Designing a nanobody against PqqD

This site on coenzyme PQQ synthesis protein D (PqqD) from Amycolatopsis mixes hydrophobic side chains with arginines and aspartates. A binder must cover the nonpolar surface without stripping water from charged groups and leaving them unpartnered.

Target sequence: MRLIRRGRTAPMSVVPGRGVRVTRVDDGYTLIDARGRVLHLNITAAVMLDALVVGGLDGAVSATRERFGVGEDTARADAARLLRDLLDRKVVRWA

Starting nanobody: QVQLVESGGGLVQPGRSLRLSCAASGYTRMYVVSAWYRQAPGKQRELVASIGMFGYTKYADSVKGRFTISRDNGKNTVYLQMNSLKPEDTAVYYCNVNNQEYWGQGTQVTVSS

A model of the two together, with the target as the first chain:
């Protein structure tokens, strides 16, 4: 995750990767990638993904703190790690 | 294939309200976020409001406190309640799903005396 780019942090958003199907289930999301591999996001990760798409990293931090009661540093680390992991898996892509 | 139909636009006086609707069909597994954008003549299209599946929302600063985005997952429909309308809100309003992947045709909102 880049902290400084062109002299400021840019707002960035993601969408599901091409060919990725996202289905809401009782306890989160089920994602199926283009190869048919299944990934489950629990409620915590699902809420963070929604917030990442809606409001980028800052949105995910706010949603994580509000819903799960963790401190800002913990929420930021968790959101950044989730974002990186989903990008690396190509489950999400930059919009 | 996904089809989005916007409705609810019209001509209203300043200070009045409108409620926009975006109905989606053929779209059951590809949405995470729904949004409303608007484009005034000679301007770039701008985000107005967005909402995720779990209810997290974001608003443009210019509409905070006046506009409310909501969704009814049972009807596969997203709404934009627009209160205290100003002439500056005049634009074509577009609904968008999955962060710019699918667009509707737009509905005109005109706020004028």
């Amino acid at each position: 995750m880049r902290l400084i780019r062109r002299g400021r942090t840019a707002p960035m958003s993601v969408v599901p990767g091409r060919g990725v199907r996202v289905t809401r289930v009782d306890d989160g999301y089920t994602l199926i990638d283009a190869r048919g591999r299944v990934l489950h996001l629990n409620i915590t990760a699902a809420v963070m993904l929604d917030a990442l798409v809606v409001g980028g990293l800052d949105g995910a931090v706010s949603a994580t703190r509000e819903r799960f009661g963790v401190g800002e540093d913990t929420a930021r680390a968790d959101a950044a790690r989730l974002l990186r992991d989903l990008l690396d898996r190509k489950v999400v892509r930059w919009a | 294939q996904v089809q989005l139909v916007e409705s609810g636009g019209g001509l209203v006086q300043p200070g009045r309200s409108l409620r926009l609707s975006c109905a989606a069909s053929g779209y059951t597994r590809m949405y995470v976020v729904s949004a409303w954008y608007r484009q005034a003549p000679g301007k770039q299209r701008e985000l107005v409001a967005s909402i995720g599946m779990f209810g997290y929302t974001k608003y443009a600063d210019s509409v905070k406190g006046r506009f409310t985005i909501s969704r009814d997952n049972g009807k596969n429909t997203v709404y934009l309640q627009m209160n205290s309308l100003k002439p500056e809100d005049t634009a074509v309003y577009y609904c968008n799903v999955n962060n710019q992947e699918y667009w509707g045709q737009g509905t005109q909102v005109t706020v004028s005396s």

Numbering is sequential along each chain, with no antibody scheme. Initially, the binder's CDR1 loop meets target Val22, Val53 and Val54, CDR2 lies against target Arg24, Tyr29 and the helix bearing Asp50, and CDR3 reaches target Val15 and Pro16. Each trial mutates the baseline, the best binder so far. All structures and outcomes are computed, and none is confirmed by experiment.

1. When V33Y+Y56V is modeled, the complex is greatly destabilized. In the baseline, binder Val33 in CDR1 rests on target Val53 and Val54, while binder Tyr56 in CDR2 covers target Ala51, Val54, Gly59 and Ala63. The variant cannot be placed reliably, so crowding at 33 and lost coverage at 56 are only possible explanations.

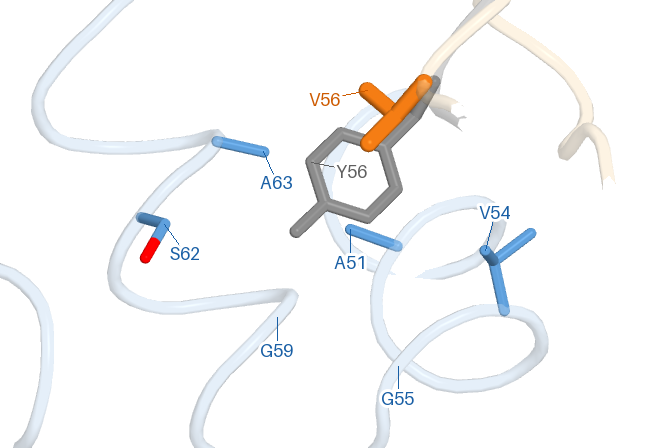
Y56V overlaid on the baseline pose near target Ala51, Val54 and Ala63, with the old side chain gray, the new one orange and target residues blue. Here and below, any dashes link polar atoms that lie close in one sampled model; the description keeps to bonds found in a majority of the models.

2. With R29P+I51W, the binder is predicted to bind far more weakly than the baseline. Binder Arg29 in CDR1 lies against target Arg21, and binder Ile51 in CDR2 grazes target Val54. No dependable pose emerges. Proline may constrain the loop, or tryptophan may be too bulky.

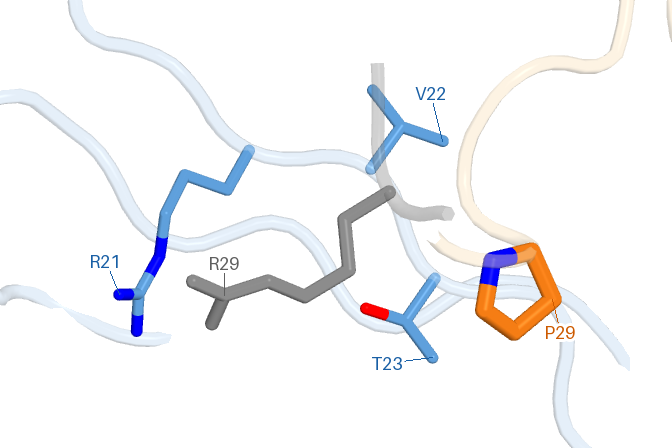
R29P overlaid on the baseline pose near target Arg21, Val22 and Thr23.

3. For V32L+F54Y, the verdict is a predicted gain. In CDR1, the longer Leu32 keeps target Val53 and trades target Pro16 and Val22 for Tyr29. In CDR2, Tyr54 retains phenylalanine's contacts with target Arg24, Tyr29, Ala46, Val47 and Asp50. Binder Asn99 loses its hydrogen bond to target Ser13. Better hydrophobic packing may outweigh that loss, but neither mutation is isolated. Both enter the baseline.

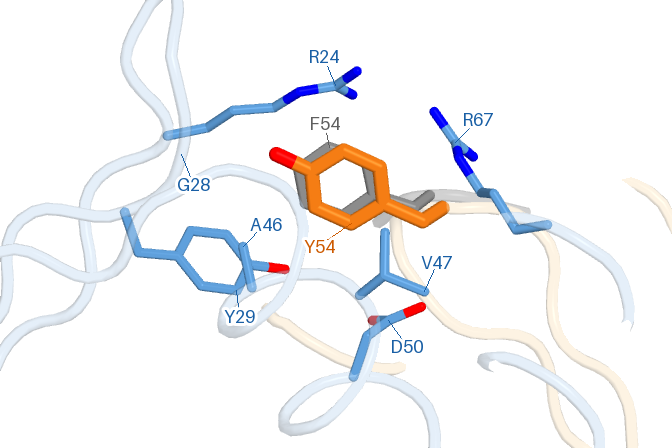
F54Y among target Arg24, Tyr29, Ala46 and Asp50.

4. Modeling L32M+S50E destabilizes the complex severely. Binder Leu32 sits against target Tyr29 and Val53, and Ser50 in CDR2 just brushes target Val54. The variant's placement is uncertain. Glutamate could bring an unpartnered charge to a nonpolar patch, and flexible methionine could pack less firmly.

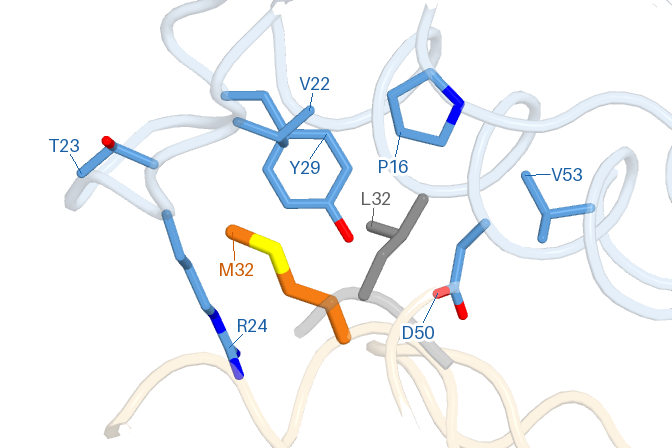
L32M overlaid on the baseline pose near target Tyr29 and Val53.

5. V33L+M53R is expected to bind much more weakly than the baseline. Binder Val33 touches target Val53 and Val54, and Met53 in CDR2 leans on target Arg24. Putting one arginine beside another suggests repulsion, although there is no trustworthy pose to confirm it.

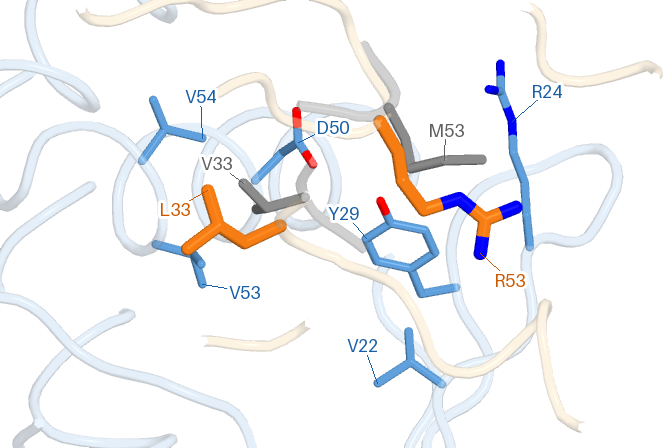
V33L+M53R with target Arg24, Asp50, Val53 and Val54.

6. The computed verdict on Y54V+Y56R is a large loss. The two binder tyrosines cover a stretch of the target from Arg24 and Tyr29 across to Ala63. Removing both rings probably sacrifices much of that packing, but the new contacts cannot be assigned.

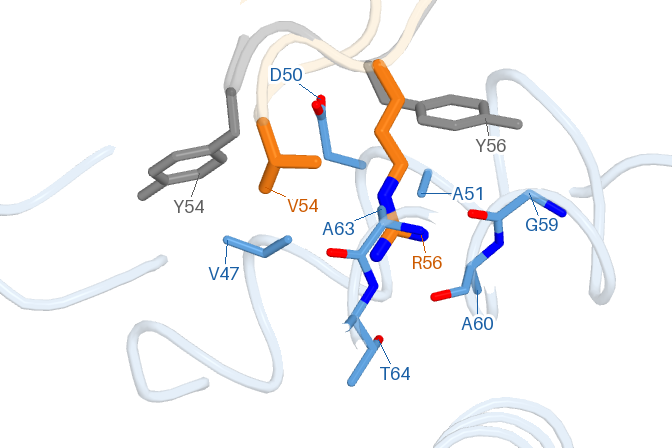
Y54V+Y56R overlaid on the baseline pose near target Val47, Asp50 and Ala63.

7. When R29L+Y56M is modeled, the complex is strongly destabilized. Replacing binder Arg29 removes a positive charge near target Arg21, which looks helpful, while replacing binder Tyr56 removes the ring over target Ala51 and Val54. With no reliable pose, the contacts leave this result unexplained.

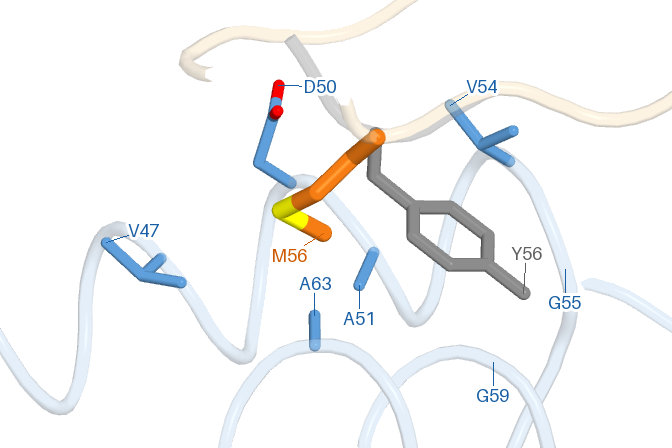
Y56M overlaid on the baseline pose near target Ala51, Val54 and Ala63.

8. S50W+G52Y+Y54H is predicted to bind far more weakly than the baseline. In CDR2, Ser50 and Gly52 lie just within reach of target Val54, so large rings may not fit. Histidine also offers less nonpolar surface than binder Tyr54. These remain inferences, since no clear binding arrangement emerges.

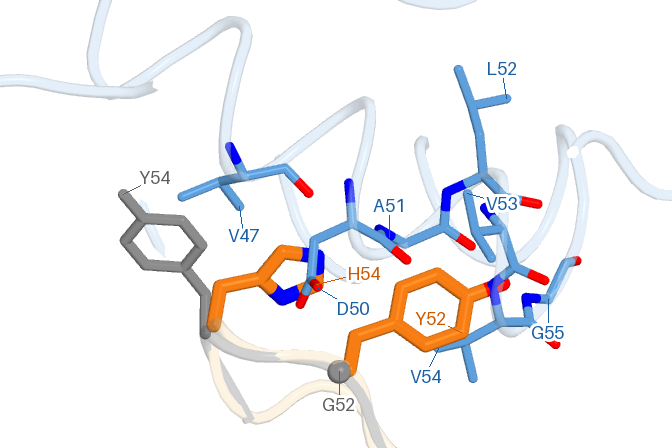
G52Y+Y54H overlaid on the baseline pose near target Val47, Asp50 and Val54.

9. For M53D+Y56T, the verdict is a predicted gain. Binder Asp53 keeps the backbone hydrogen bond to target Asp50 and replaces methionine's packing against target Arg24 with another backbone hydrogen bond. Binder Thr56 retains target Ala51 and Val54 but gives up Gly59 and Ala63. Elsewhere, binder Leu32 gains target Leu49, and binder Asn98 gains target Pro16. A negative charge near target Arg24 plausibly helps, consistent with trial 5, though credit cannot be divided. Both mutations are carried forward.

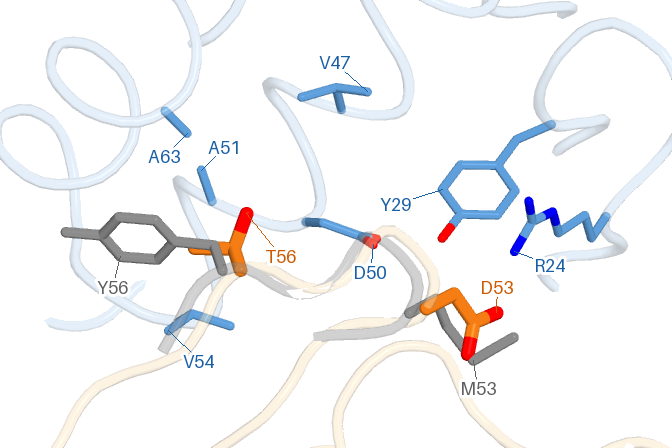
M53D+Y56T with target Arg24, Asp50, Ala51 and Val54.

10. Modeling Y54F+N99Y destabilizes the complex. Without its hydroxyl, binder residue 54 loses a hydrogen bond to target Arg24. The pose shifts: the ring leaves target Val47 and Asp50 for Gly28 and Ile43, and its backbone hydrogen bond moves from target Asp50 to Arg67. In CDR3, Tyr99 keeps asparagine's contact with target Val15 and adds Pro16 and Val53. Binder Leu32 gains target Val22 but loses Leu49 and Val53, and binder Asp53 loses its bond to target Asp50. The losses apparently dominate, and the baseline stands.

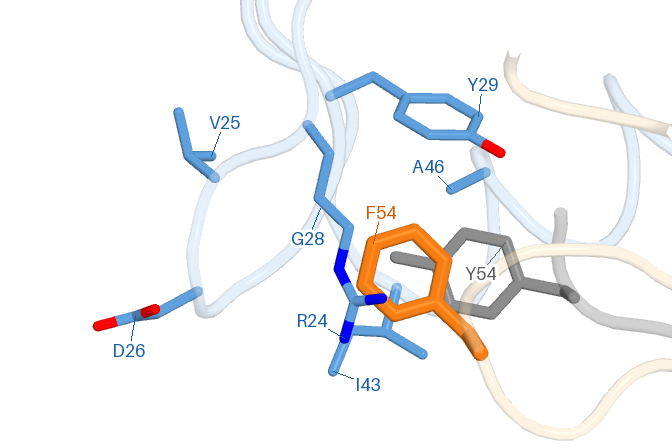
Y54F among target Arg24, Gly28, Tyr29 and Ile43.

11. V33L+Y54F+N99Y is predicted to bind far more strongly than the baseline. The pose shifts, and binder Phe54 has the same partners as in trial 10. Binder Leu33 keeps target Val53 and Val54 and adds Asp50. Binder Tyr99 now settles among target Pro16, Val22, Leu49 and Val53, and both touches and hydrogen bonds to target Tyr29 and Asp50. Only V33L separates this variant from trial 10, so leucine makes the difference in this background, perhaps by seating the binder where tyrosine can satisfy both its ring and its hydroxyl. Context matters, given its showing alongside M53R in trial 5. All three mutations join the baseline.

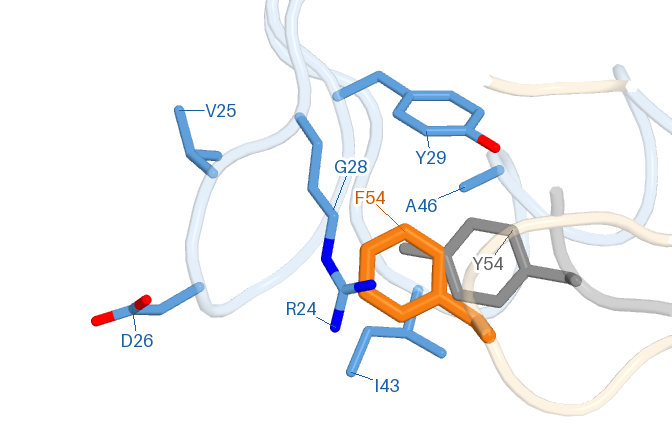
Y54F beside target Arg24, Tyr29, Ile43 and Ala46.

12. The computed verdict on R29S+S50N is a large loss. Binder Ser29 makes no lasting contact where arginine met target Arg21. Binder Asn50 touches target Val54 as serine did, and binder Lys58 gains a salt bridge to target Glu66. Arginine's packing may be worth more than its repulsion costs, or asparagine may suit the valine poorly.

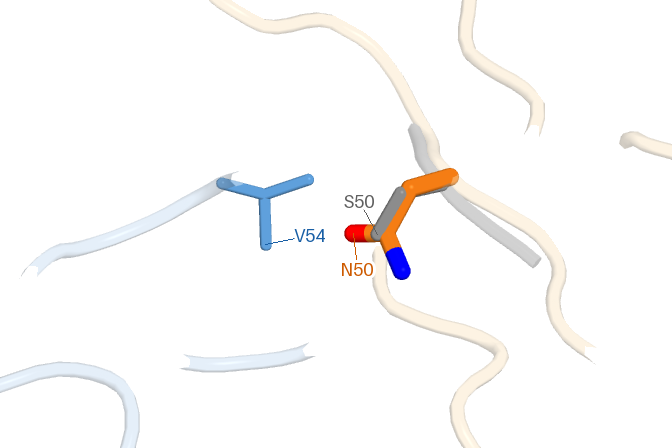
S50N beside target Val54.

13. When S50L+F54H is modeled, the complex is greatly destabilized. Binder Ser50 abuts target Val54, and binder Phe54 nestles among target Arg24, Gly28, Tyr29, Ile43 and Ala46. The new pose is unresolved, but leucine may crowd the first site and histidine may be too polar for the second.

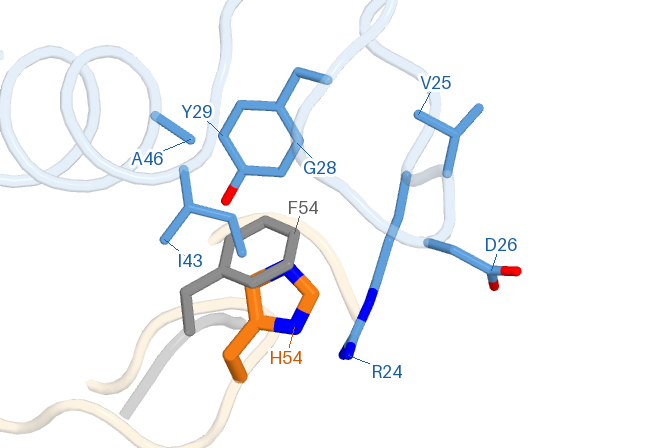
F54H overlaid on the baseline pose near target Tyr29, Ile43 and Ala46.

14. R29P+F54P is expected to bind much more weakly than the baseline. Binder Pro29 loses hold of target Arg21, and binder Pro54 abandons phenylalanine's pocket, only skimming target Val47 and Arg67. Binder Thr56 also loses its packing against target Val47, as does binder Tyr99 against target Tyr29, suggesting that the disruption spreads across the interface.

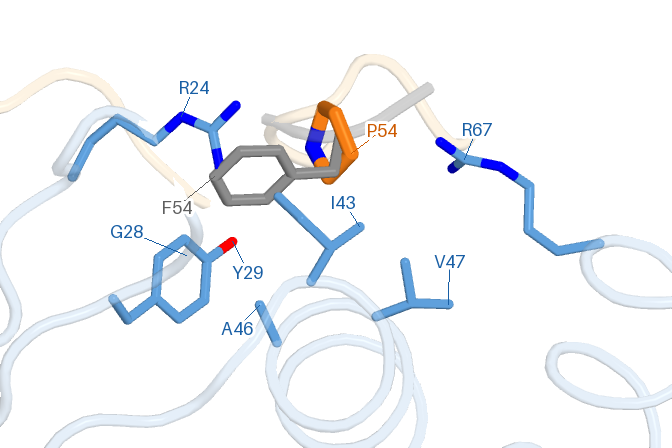
F54P with target Tyr29, Ile43, Val47 and Arg67.

15. For L32A+F54I+Y99K, the verdict is a large predicted loss. Binder Leu32, which touches target Val22, is shortened, and the binder's rings at 54 and 99, which both meet target Tyr29, are removed. Lost packing is a likely cause, though no credible pose is available to show it.

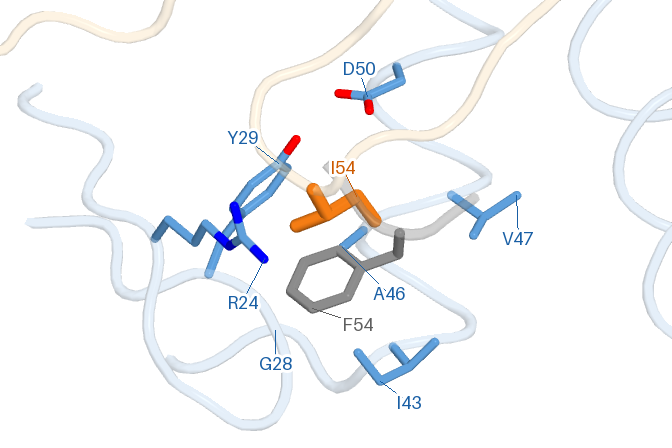
F54I among target Arg24, Tyr29, Ile43 and Ala46.

16. Modeling S50T+Y99R destabilizes the complex severely. Threonine adds a methyl group beside target Val54. Arginine could in principle pair with target Asp50, but probably suits the hydrophobic surroundings of binder Tyr99 poorly. The variant's own contacts are uncertain.

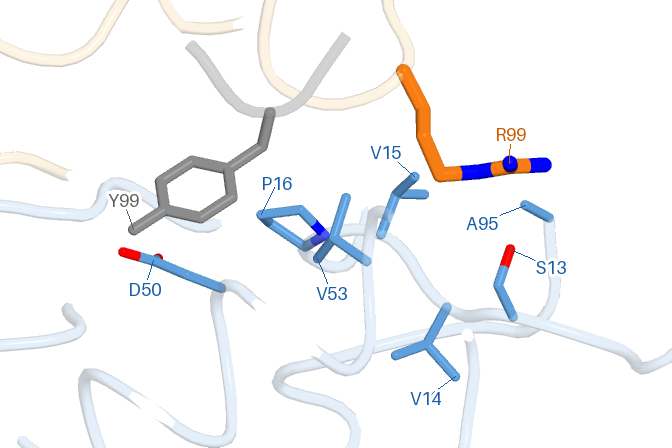
Y99R overlaid on the baseline pose near target Pro16, Asp50 and Val53.

17. R29W+Y99R is predicted to bind far more weakly than the baseline. Tryptophan removes the like charge beside target Arg21, while arginine again replaces the tyrosine bonded to target Tyr29 and Asp50. No convincing pose results. Trials 15 to 17 together implicate the loss of binder Tyr99, though none tests it alone.

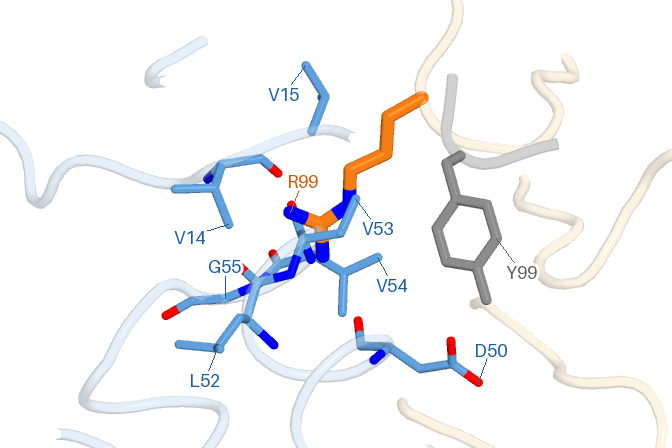
Y99R overlaid on the baseline pose near target Val15, Asp50 and Val53.

The best design is that of trial 11, carrying V32L+V33L+M53D+Y56T+N99Y, with position 54 back at phenylalanine. Its interface is modeled with confidence, and it is predicted to bind far better than the start.

Final sequence: QVQLVESGGGLVQPGRSLRLSCAASGYTRMYLLSAWYRQAPGKQRELVASIGDFGTTKYADSVKGRFTISRDNGKNTVYLQMNSLKPEDTAVYYCNVNYQEYWGQGTQVTVSS

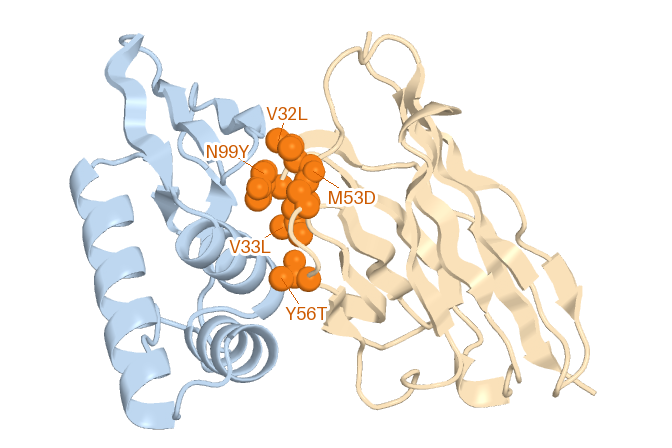
The final complex, with the target pale blue, the binder pale orange and side chains that differ from the start as orange spheres.

The predictions favor two aromatic anchors on the binder: Phe54 in the pocket lined by target Arg24, Tyr29, Ile43 and Ala46, and Tyr99 in a hydrophobic hollow where it can hydrogen bond to target Tyr29 and Asp50. This pair is favored when binder Leu33 lies against target Val53 and Val54, and disfavored with valine there. Supporting contacts come from binder Asp53, which forms a salt bridge with target Arg24 in the final model, and from binder Leu32 and Thr56, which meet target Val22 and Val47 respectively.

Because the mutations come in combinations, the advice on what to avoid is less certain. On the binder, the predictions favor keeping Ser50 and Gly52 small and retaining Arg29 despite its like-charged neighbor. They disfavor a positive charge at 53 or 99, and histidine or a nonaromatic side chain at 54.